Editing an antibody Fv against an HTH hxlR-type domain-containing protein

Target, an HTH hxlR-type domain-containing protein: MPPRDQARRPYGCAVEVTLAVMGGKWKPVILYQLLDGPKRFGELRKTVGGATQRSLTLQLRELEMDGIVHRQVFAEVPPRVEYSLTEYGRTLAPVLDAMKAWGQSFRDRVESTAEAA

Starting Fv, with heavy (HC) and light (LC) chains each numbered sequentially: VH: QVQLVQSGAEVKKPGSSVKVSCKASGYTFTSYYINWVRQAPGQGLEYLGIILISTGQKNYNEKFKGRVTITADKSTSTAYMELSSLRSEDTAVYYCARGSERPDSLDSAFDVWGQGTMVTVSS VL: DVVMTQSPLSLPVTLGQPASISCRSSQSLVDSDGNTQLYWFQQRPGQSPRRLIYQVSNRASGVPDRFSGSGSGTDFTLKISRVEAEDVGVYYCMQAFGGSATFGQGTKLEIK

The two are predicted to dock like this:
């Protein structure tokens, strides 16, 4: 299986590189959930409730292939699987925190406007 | 094409040890864990333990704690199960079986079995 | 320890007729991920076990669609809609909950 295709990395804003690695509807939310420690697949399914099982599996696989998420299998029967951030993936923590903070500020602004009306 | 081929039958005396091999072919050995299961004559199946090939992590059924050792050799794509302090009740066919180390692949656990290795323990 | 109880232990069936095998666990097999860890295996005479069903109702690759699994909680069933001659053998349920595995006693299916 080839690694994720990176032939489409344009010369421009480095934000495009960030989006290629961890952008999209589900990857930032998955990664945010992993900031506070390892999670099982079922735990992630519950907290990323809008994603289908197939979509979540694909997103986690891509993050693993890009070296952002580590998938660990514990030797139980059946094996227990946990997902965690790699050392490199954890360097995204400030980015994910900023995304959440901005999103909260935006939601508060919208709710404030609606209440005043 | 995917195969697990086990070593031949063994006859052992009580108190000795046996080491059964399980050679994998037709797939990426380090992507699948190996379970060991046994079946005494005329009896059902009994789980012994597991090894994750990628990391070498192991876990054993408590019933066999201290007597079973599961290992693997990545260079030969071979897993091993050693059972020590053999007793007559250890007479059984011993099986290896694989599963993907990616459990979000729902169709993988115990998907391929070895042919079995008869171990007879008699005085 | 989880106890797995199969019934019947011996199942003579006429060719072309349905067969049903019951498996009951002493406790729920639903793990913390919400998966129910119940599996079915077939062992033909003189052969290694072969996986039929994983996680209650999912047929393994290459298993004919005449095999189906169902159940929830502690009660599970394997059904064969139309028994064929190659279906002779012993059928085992297996639980994989709590870090270890336990098999049922087996059900011997025979053509009468």
């Amino acid at each position: 299986m080839p690694p994720r295709d990176q032939a489409r990395r344009p010369y421009g804003c480095a934000v495009e590189v960030t989006l290629a690695v961890m952008g999209g509807k589900w990857k930032p939310v998955i990664l945010y959930q992993l900031l506070d420690g390892p999670k099982r697949f079922g735990e992630l399914r519950k907290t990323v409730g809008g994603a289908t099982q197939r979509s979540l599996t694909l997103q986690l696989r891509e993050l693993e292939m890009d070296g952002i998420v580590h998938r660990q299998v514990f030797a139980e029967v059946p094996p227990r699987v946990e997902y965690s951030l790699t050392e490199y993936g954890r360097t995204l923590a400030p980015v994910l925190d900023a995304m959440k903070a901005w999103g909260q500020s935006f939601r508060d602004r919208v709710e404030s406007t609606a209440e005043a009306a | 094409q995917v195969q697990l081929v086990q070593s031949g039958a063994e006859v052992k005396k009580p108190g000795s040890s046996v080491k059964v091999s399980c050679k994998a072919s037709g797939y990426t050995f380090t992507s699948y864990y190996i379970n060991w299961v046994r079946q005494a004559p005329g009896q059902g199946l009994e789980y012994l333990g597991i090894i994750l090939i990628s990391t070498g992590q192991k876990n054993y059924n408590e019933k066999f704690k201290g007597r079973v050792t599961i290992t693997a050799d990545k260079s030969t794509s071979t897993a091993y199960m050693e059972l020590s302090s053999l007793r007559s009740e250890d007479t059984a066919v011993y099986y290896c079986a694989r599963g993907s180390e990616r459990p979000d692949s729902l169709d993988s656990a115990f998907d391929v079995w070895g042919q079995g290795t008869m171990v007879t323990v008699s005085s | 320890d989880v106890v797995m109880t199969q019934s019947p232990l011996s199942l003579p069936v006429t060719l072309g007729q349905p067969a049903s095998i019951s498996c009951r666990s002493s406790q729920s097999l639903v793990d913390s991920d919400g998966n129910t860890q119940l599996y079915w295996f077939q062992q033909r005479p003189g052969q290694s076990p072969r996986r039929l069903i994983y996680q209650v109702s999912n047929r393994a690759s290459g298993v004919p669609d005449r095999f189906s699994g169902s159940g929830s909680g502690t009660d599970f069933t394997l059904k064969i809609s139309r028994v064929e001659a190659e279906d002779v053998g012993v059928y085992y349920c297996m639980q994989a909950f709590g870090g270890s595995a336990t098999f049922g006693q087996g059900t011997k299916l025979e053509i009468k």

Every structure and binding outcome here was computed, and none was measured.

Step 1. The variant with histidine in place of LC Phe97 was a keeper, predicted to bind better than the starting design, and became the reference. Both side chains only grazed target Val77, and HC Pro103 lost its contact with target Val81, so the contacts did not explain the gain.

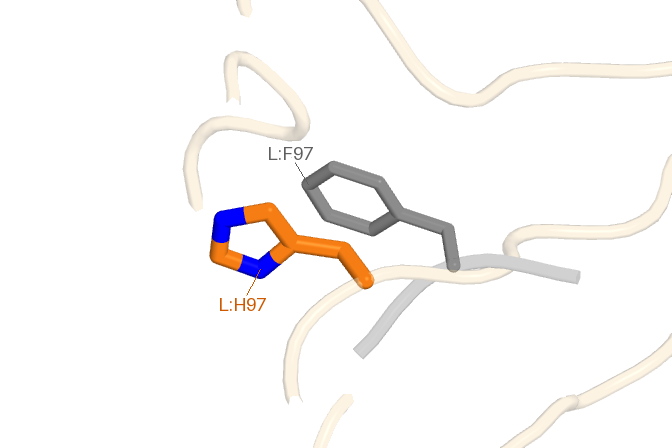
Histidine (orange) in place of LC Phe97 (gray), with no target residue (otherwise blue) near enough to draw. The close-ups each come from a single predicted structure, whose polar contacts are dashed; only those that persist from model to model count as bonds in the text.

Step 2. I called threonine in place of HC Lys58, tyrosine in place of HC Arg102, and aspartate in place of both HC Ser105 and LC Gly34 a predicted winner for binding. HC Tyr102 lay against target Arg61 and Arg71, where arginine had held no steady contact, and LC Asp34 formed a salt bridge with target Lys46. The other edited residues made little contact. Shedding positive charge probably suited this basic surface, and all four edits entered the reference.

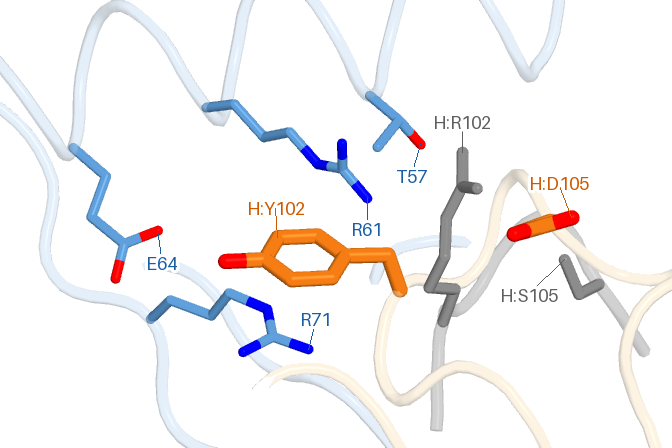
Tyrosine and aspartate in place of HC Arg102 and Ser105, with target Arg61 and Arg71.

Step 3. Looked at serine in place of HC Thr58, arginine in place of HC Ser100, methionine in place of HC Tyr102 and glutamate in place of LC Asp33. Predicted call: binding about the same, reference unchanged. LC Glu33 gained a salt bridge with target Arg40, while HC Met102 kept target Arg71 but lost Arg61. These effects may have cancelled.

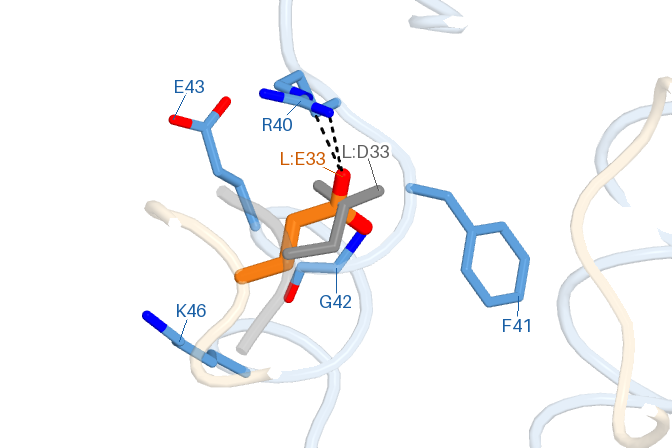
Glutamate in place of LC Asp33, with target Arg40 and Gly42.

Step 4. With glutamate in place of both HC Tyr102 and Asp104, aspartate in place of LC Asn35 and asparagine in place of LC Gly98, the variant was modelled as about equally effective a binder, and the reference stood. HC Glu102 paired with target Arg61, but HC Glu104 gave up the salt bridge to target Arg54, and LC Asn98 lost glycine's backbone hydrogen bond to target Val77.

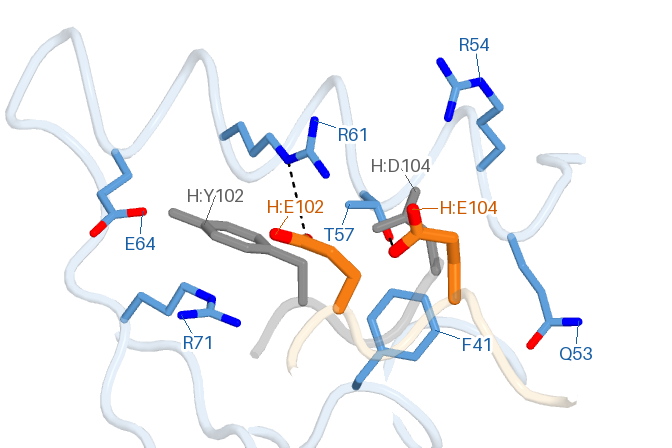
Glutamates in place of HC Tyr102 and Asp104, with target Arg54, Thr57 and Arg61.

Step 5. For phenylalanine in place of both HC Gln57 and Asp104, glutamate in place of LC Asp33 and leucine in place of LC Gly99, binding was expected to fall, so none was kept. The rings could not reproduce HC Gln57's hydrogen bonds to the target backbone at Val73 and Ala75, or HC Asp104's polar links to target Arg54 and Thr57, which likely mattered.

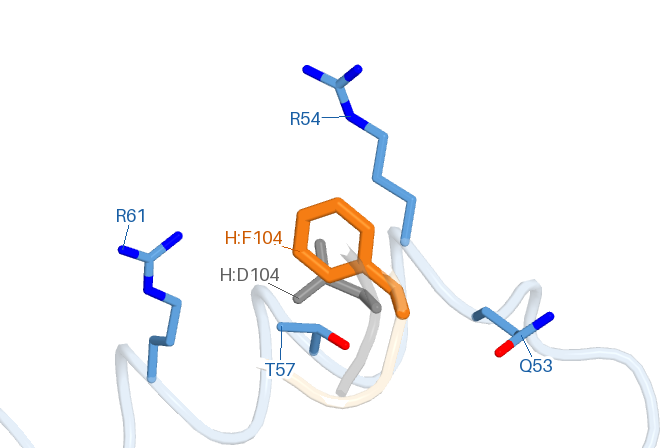
Phenylalanine in place of HC Asp104, with target Gln53, Arg54 and Thr57.

Step 6. Basically, serine in place of LC Asp33, glutamine in place of LC Asp34, tryptophan in place of LC Ala96 and methionine in place of LC Ser100 pushed predicted binding far downward. The salt bridge to target Lys46 vanished. New bulk around target Val77 may also have displaced HC Ile50, which lost its contact there. The reference stayed.

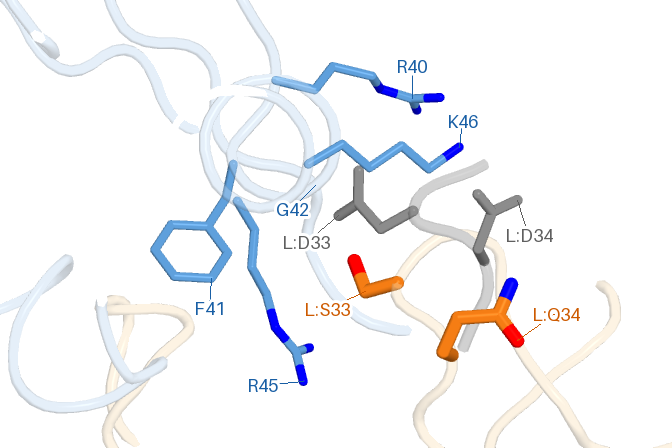
Serine and glutamine in place of LC Asp33 and Asp34, with target Gly42 and Lys46.

Step 7. The variant with asparagine in place of both HC Leu106 and LC Asp33, and serine in place of LC Gly99, showed no real predicted gain or loss and was set aside. LC Asn33 rested on target Gly42 as aspartate had, and the other positions had only brushed the target.

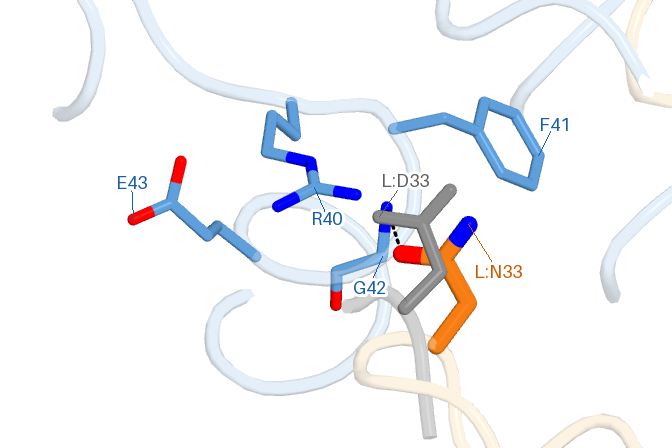
Asparagine in place of LC Asp33, with target Arg40 and Gly42.

Step 8. I called aspartate in place of HC Glu101, isoleucine in place of HC Asp104 and histidine in place of LC Gly98 a predicted loser, and kept the reference. HC Asp101 gained a salt bridge with target Arg71. That apparently could not offset losing HC Asp104's bonds to target Arg54 and Thr57 and LC Gly98's to target Val77.

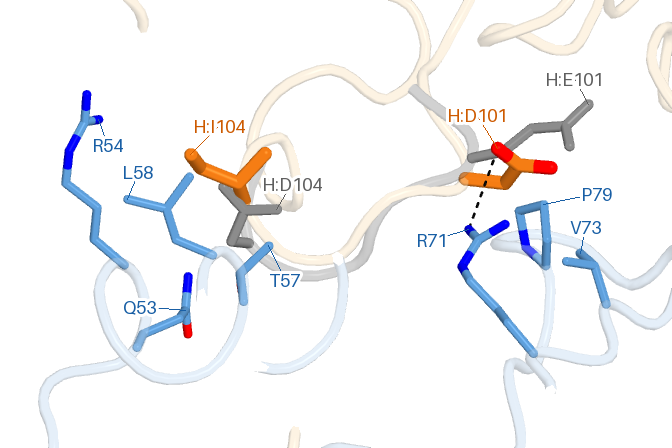
Aspartate and isoleucine in place of HC Glu101 and Asp104, with target Arg54, Thr57 and Arg71.

Step 9. Looked at lysine in place of HC Thr58, arginine in place of HC Tyr102, glycine in place of LC Asp34 and phenylalanine in place of LC His97. Predicted call: reduced binding, not kept. These reversions set HC Arg102 beside the like-charged target Arg61 and removed the salt bridge to target Lys46, supporting the charge explanation in step 2.

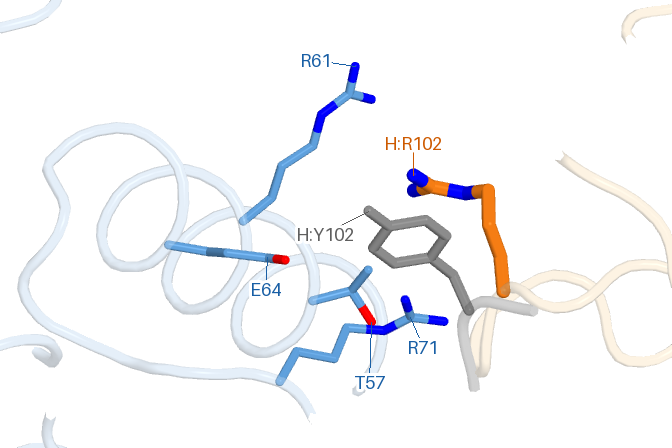
Arginine in place of HC Tyr102, with target Arg61, Glu64 and Arg71.

Step 10. With tryptophan in place of both HC Leu52 and LC Asp33, and tyrosine in place of LC Gly98, the variant was a far weaker predicted binder and was discarded. It could not be placed reliably on the target. HC Leu52 had nestled against target Val73, Phe74, Ala75 and Pro79, so crowding was plausible but unconfirmed.

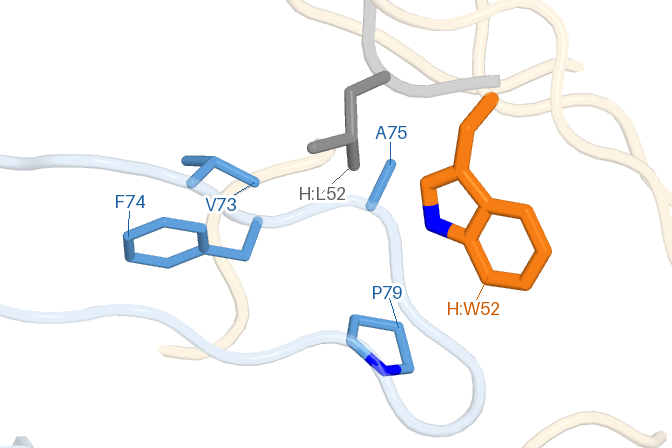
Tryptophan in place of HC Leu52, with target Val73, Phe74, Ala75 and Pro79.

Step 11. For aspartate in place of both HC Leu52 and Glu101, histidine in place of HC Tyr102 and glutamate in place of HC Asp104, binding was expected to fall steeply, and the reference held. No trustworthy complex emerged. One suspect was the charge at HC position 52, where leucine had covered nonpolar target residues.

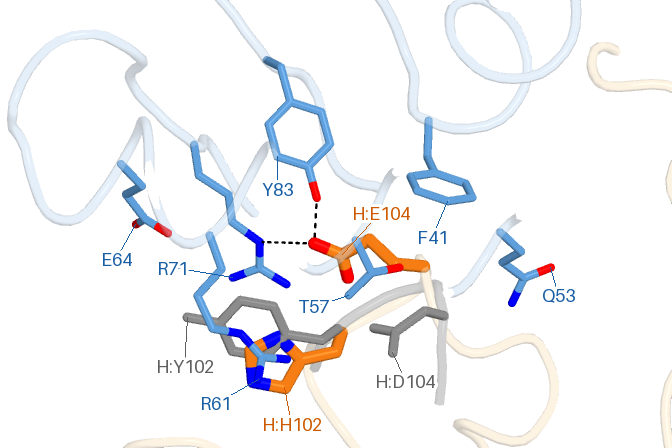
Histidine and glutamate in place of HC Tyr102 and Asp104, with target Thr57, Arg61 and Arg71.

Step 12. Basically, isoleucine in place of HC Asn59, leucine in place of LC Asp33 and phenylalanine in place of LC Gly98 pushed predicted binding downward, so they were dropped. Hydrogen bonds from HC Gln57, HC Asn59 and LC Gly98 to the target backbone disappeared. Added packing on target Arg40, Glu76 and Val77 seemed a poor exchange.

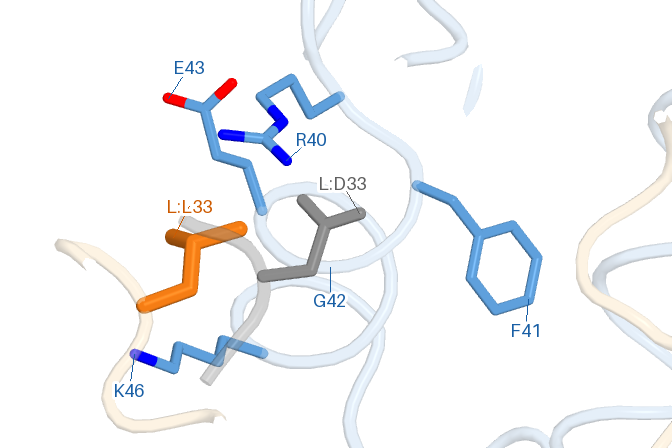
Leucine in place of LC Asp33, with target Arg40 and Gly42.

Step 13. The variant with phenylalanine in place of HC Tyr102, arginine in place of HC Asp104, aspartate in place of LC Asn35 and leucine in place of LC Gly98 was one to drop, predicted to bind worse. HC Phe102 preserved tyrosine's contacts, but HC Arg104 probably repelled target Arg54, aspartate's former partner. LC Leu98 also lost hold of target Val77.

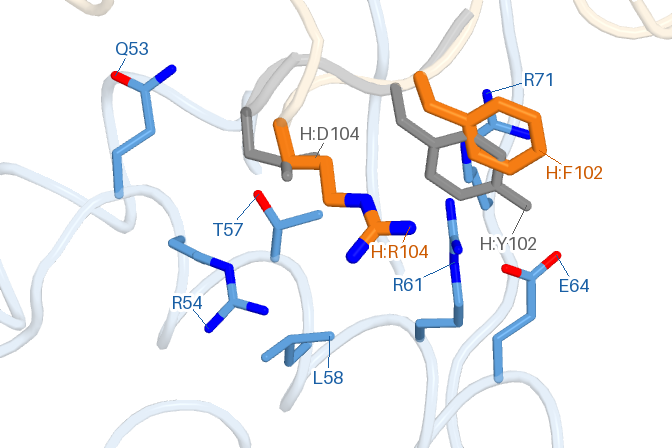
Phenylalanine and arginine in place of HC Tyr102 and Asp104, with target Arg54, Arg61 and Arg71.

Step 14. I called glutamate in place of HC Leu52, aspartate in place of LC Asn35, phenylalanine in place of LC Tyr39 and serine in place of LC Gly98 a predicted loser by a wide margin, and kept none. The complex was too uncertain to read. As in steps 10 and 11, HC Leu52 was gone, implicating its hydrophobic packing, though it was never edited alone.

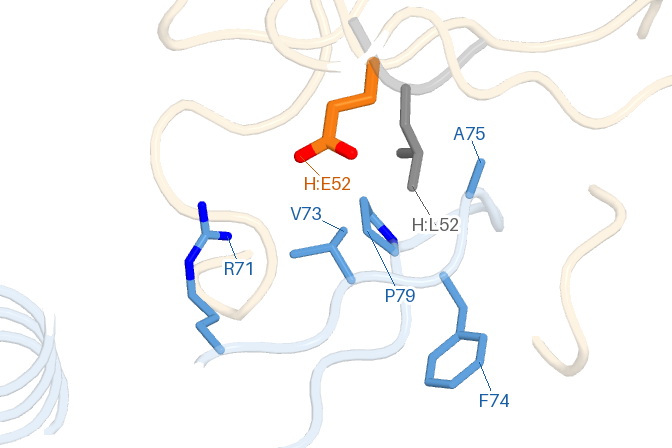
Glutamate in place of HC Leu52, with target Val73, Phe74 and Ala75.

Step 15. Looked at leucine in place of HC Ala109 and glutamate in place of LC Ser32. Predicted call: enhanced binding, and a new reference. HC Leu109 reached target Pro78, which alanine had not, and LC Glu32 turned a hydrogen bond with target Arg40 into a salt bridge. Either or both could have helped.

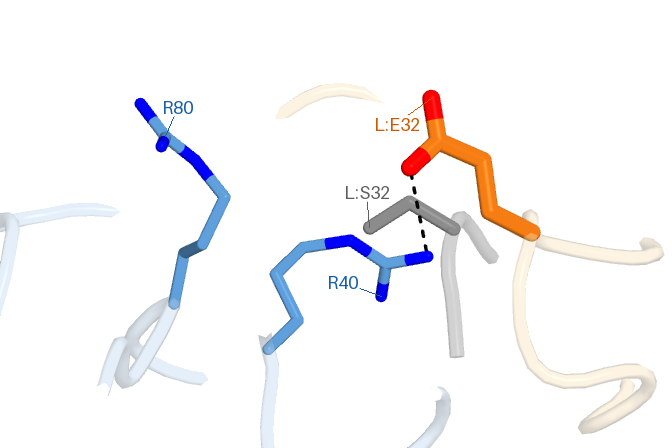
Glutamate in place of LC Ser32, with target Arg40 and Arg80.

Step 16. With glutamate in place of HC Asp104, glutamine in place of HC Leu106 and aspartate in place of LC Asn35, the variant was a stronger predicted binder and became the reference. The longer HC Glu104 traded target Arg54 for Arg71, hydrogen-bonded to target Tyr83 and lay against target Phe41 and Val81. LC Asp35 paired with target Arg45, and HC Asp105 with target Arg61, while HC Gln106 let go of target Gln53. Both new acids had appeared in step 4 without these salt bridges, so their value probably depended on their neighbours.

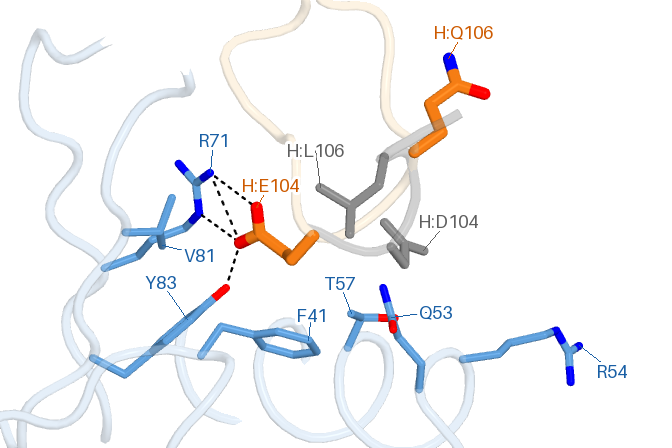
Glutamate and glutamine in place of HC Asp104 and Leu106, with target Phe41, Arg71 and Tyr83.

The best design combined steps 1, 2, 15 and 16. It was predicted to bind far better than the start, with moderate confidence in its interface.

Final Fv: VH: QVQLVQSGAEVKKPGSSVKVSCKASGYTFTSYYINWVRQAPGQGLEYLGIILISTGQTNYNEKFKGRVTITADKSTSTAYMELSSLRSEDTAVYYCARGSEYPEDQDSLFDVWGQGTMVTVSS VL: DVVMTQSPLSLPVTLGQPASISCRSSQSLVDEDDDTQLYWFQQRPGQSPRRLIYQVSNRASGVPDRFSGSGSGTDFTLKISRVEAEDVGVYYCMQAHGGSATFGQGTKLEIK

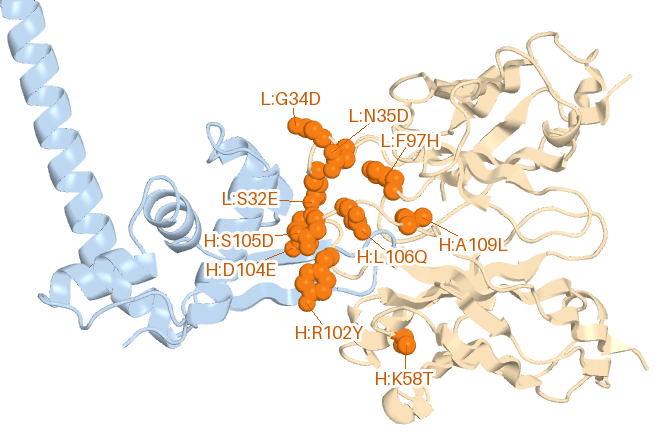
The final complex, with the target pale blue, the binder pale orange and side chains differing from the start as orange spheres.

The predictions favored acids facing the target's basic residues: LC positions 32 to 35 against target Arg40, Arg45 and Lys46, and HC Glu104 and Asp105 against target Arg71 and Arg61, with an uncharged HC Tyr102 alongside. Along target Val73 to Pro79, they favored hydrophobic packing from HC Tyr33, Tyr47, Ile50, Leu52 and Leu109, backbone-binding amides at HC Gln57 and Asn59, and small residues at LC positions 96, 98 and 99. Judging from grouped edits, they disfavored replacing HC Leu52, arginine at HC position 102 or 104, nonpolar residues at HC position 57, 59 or 104, and LC bulk beside target Val77.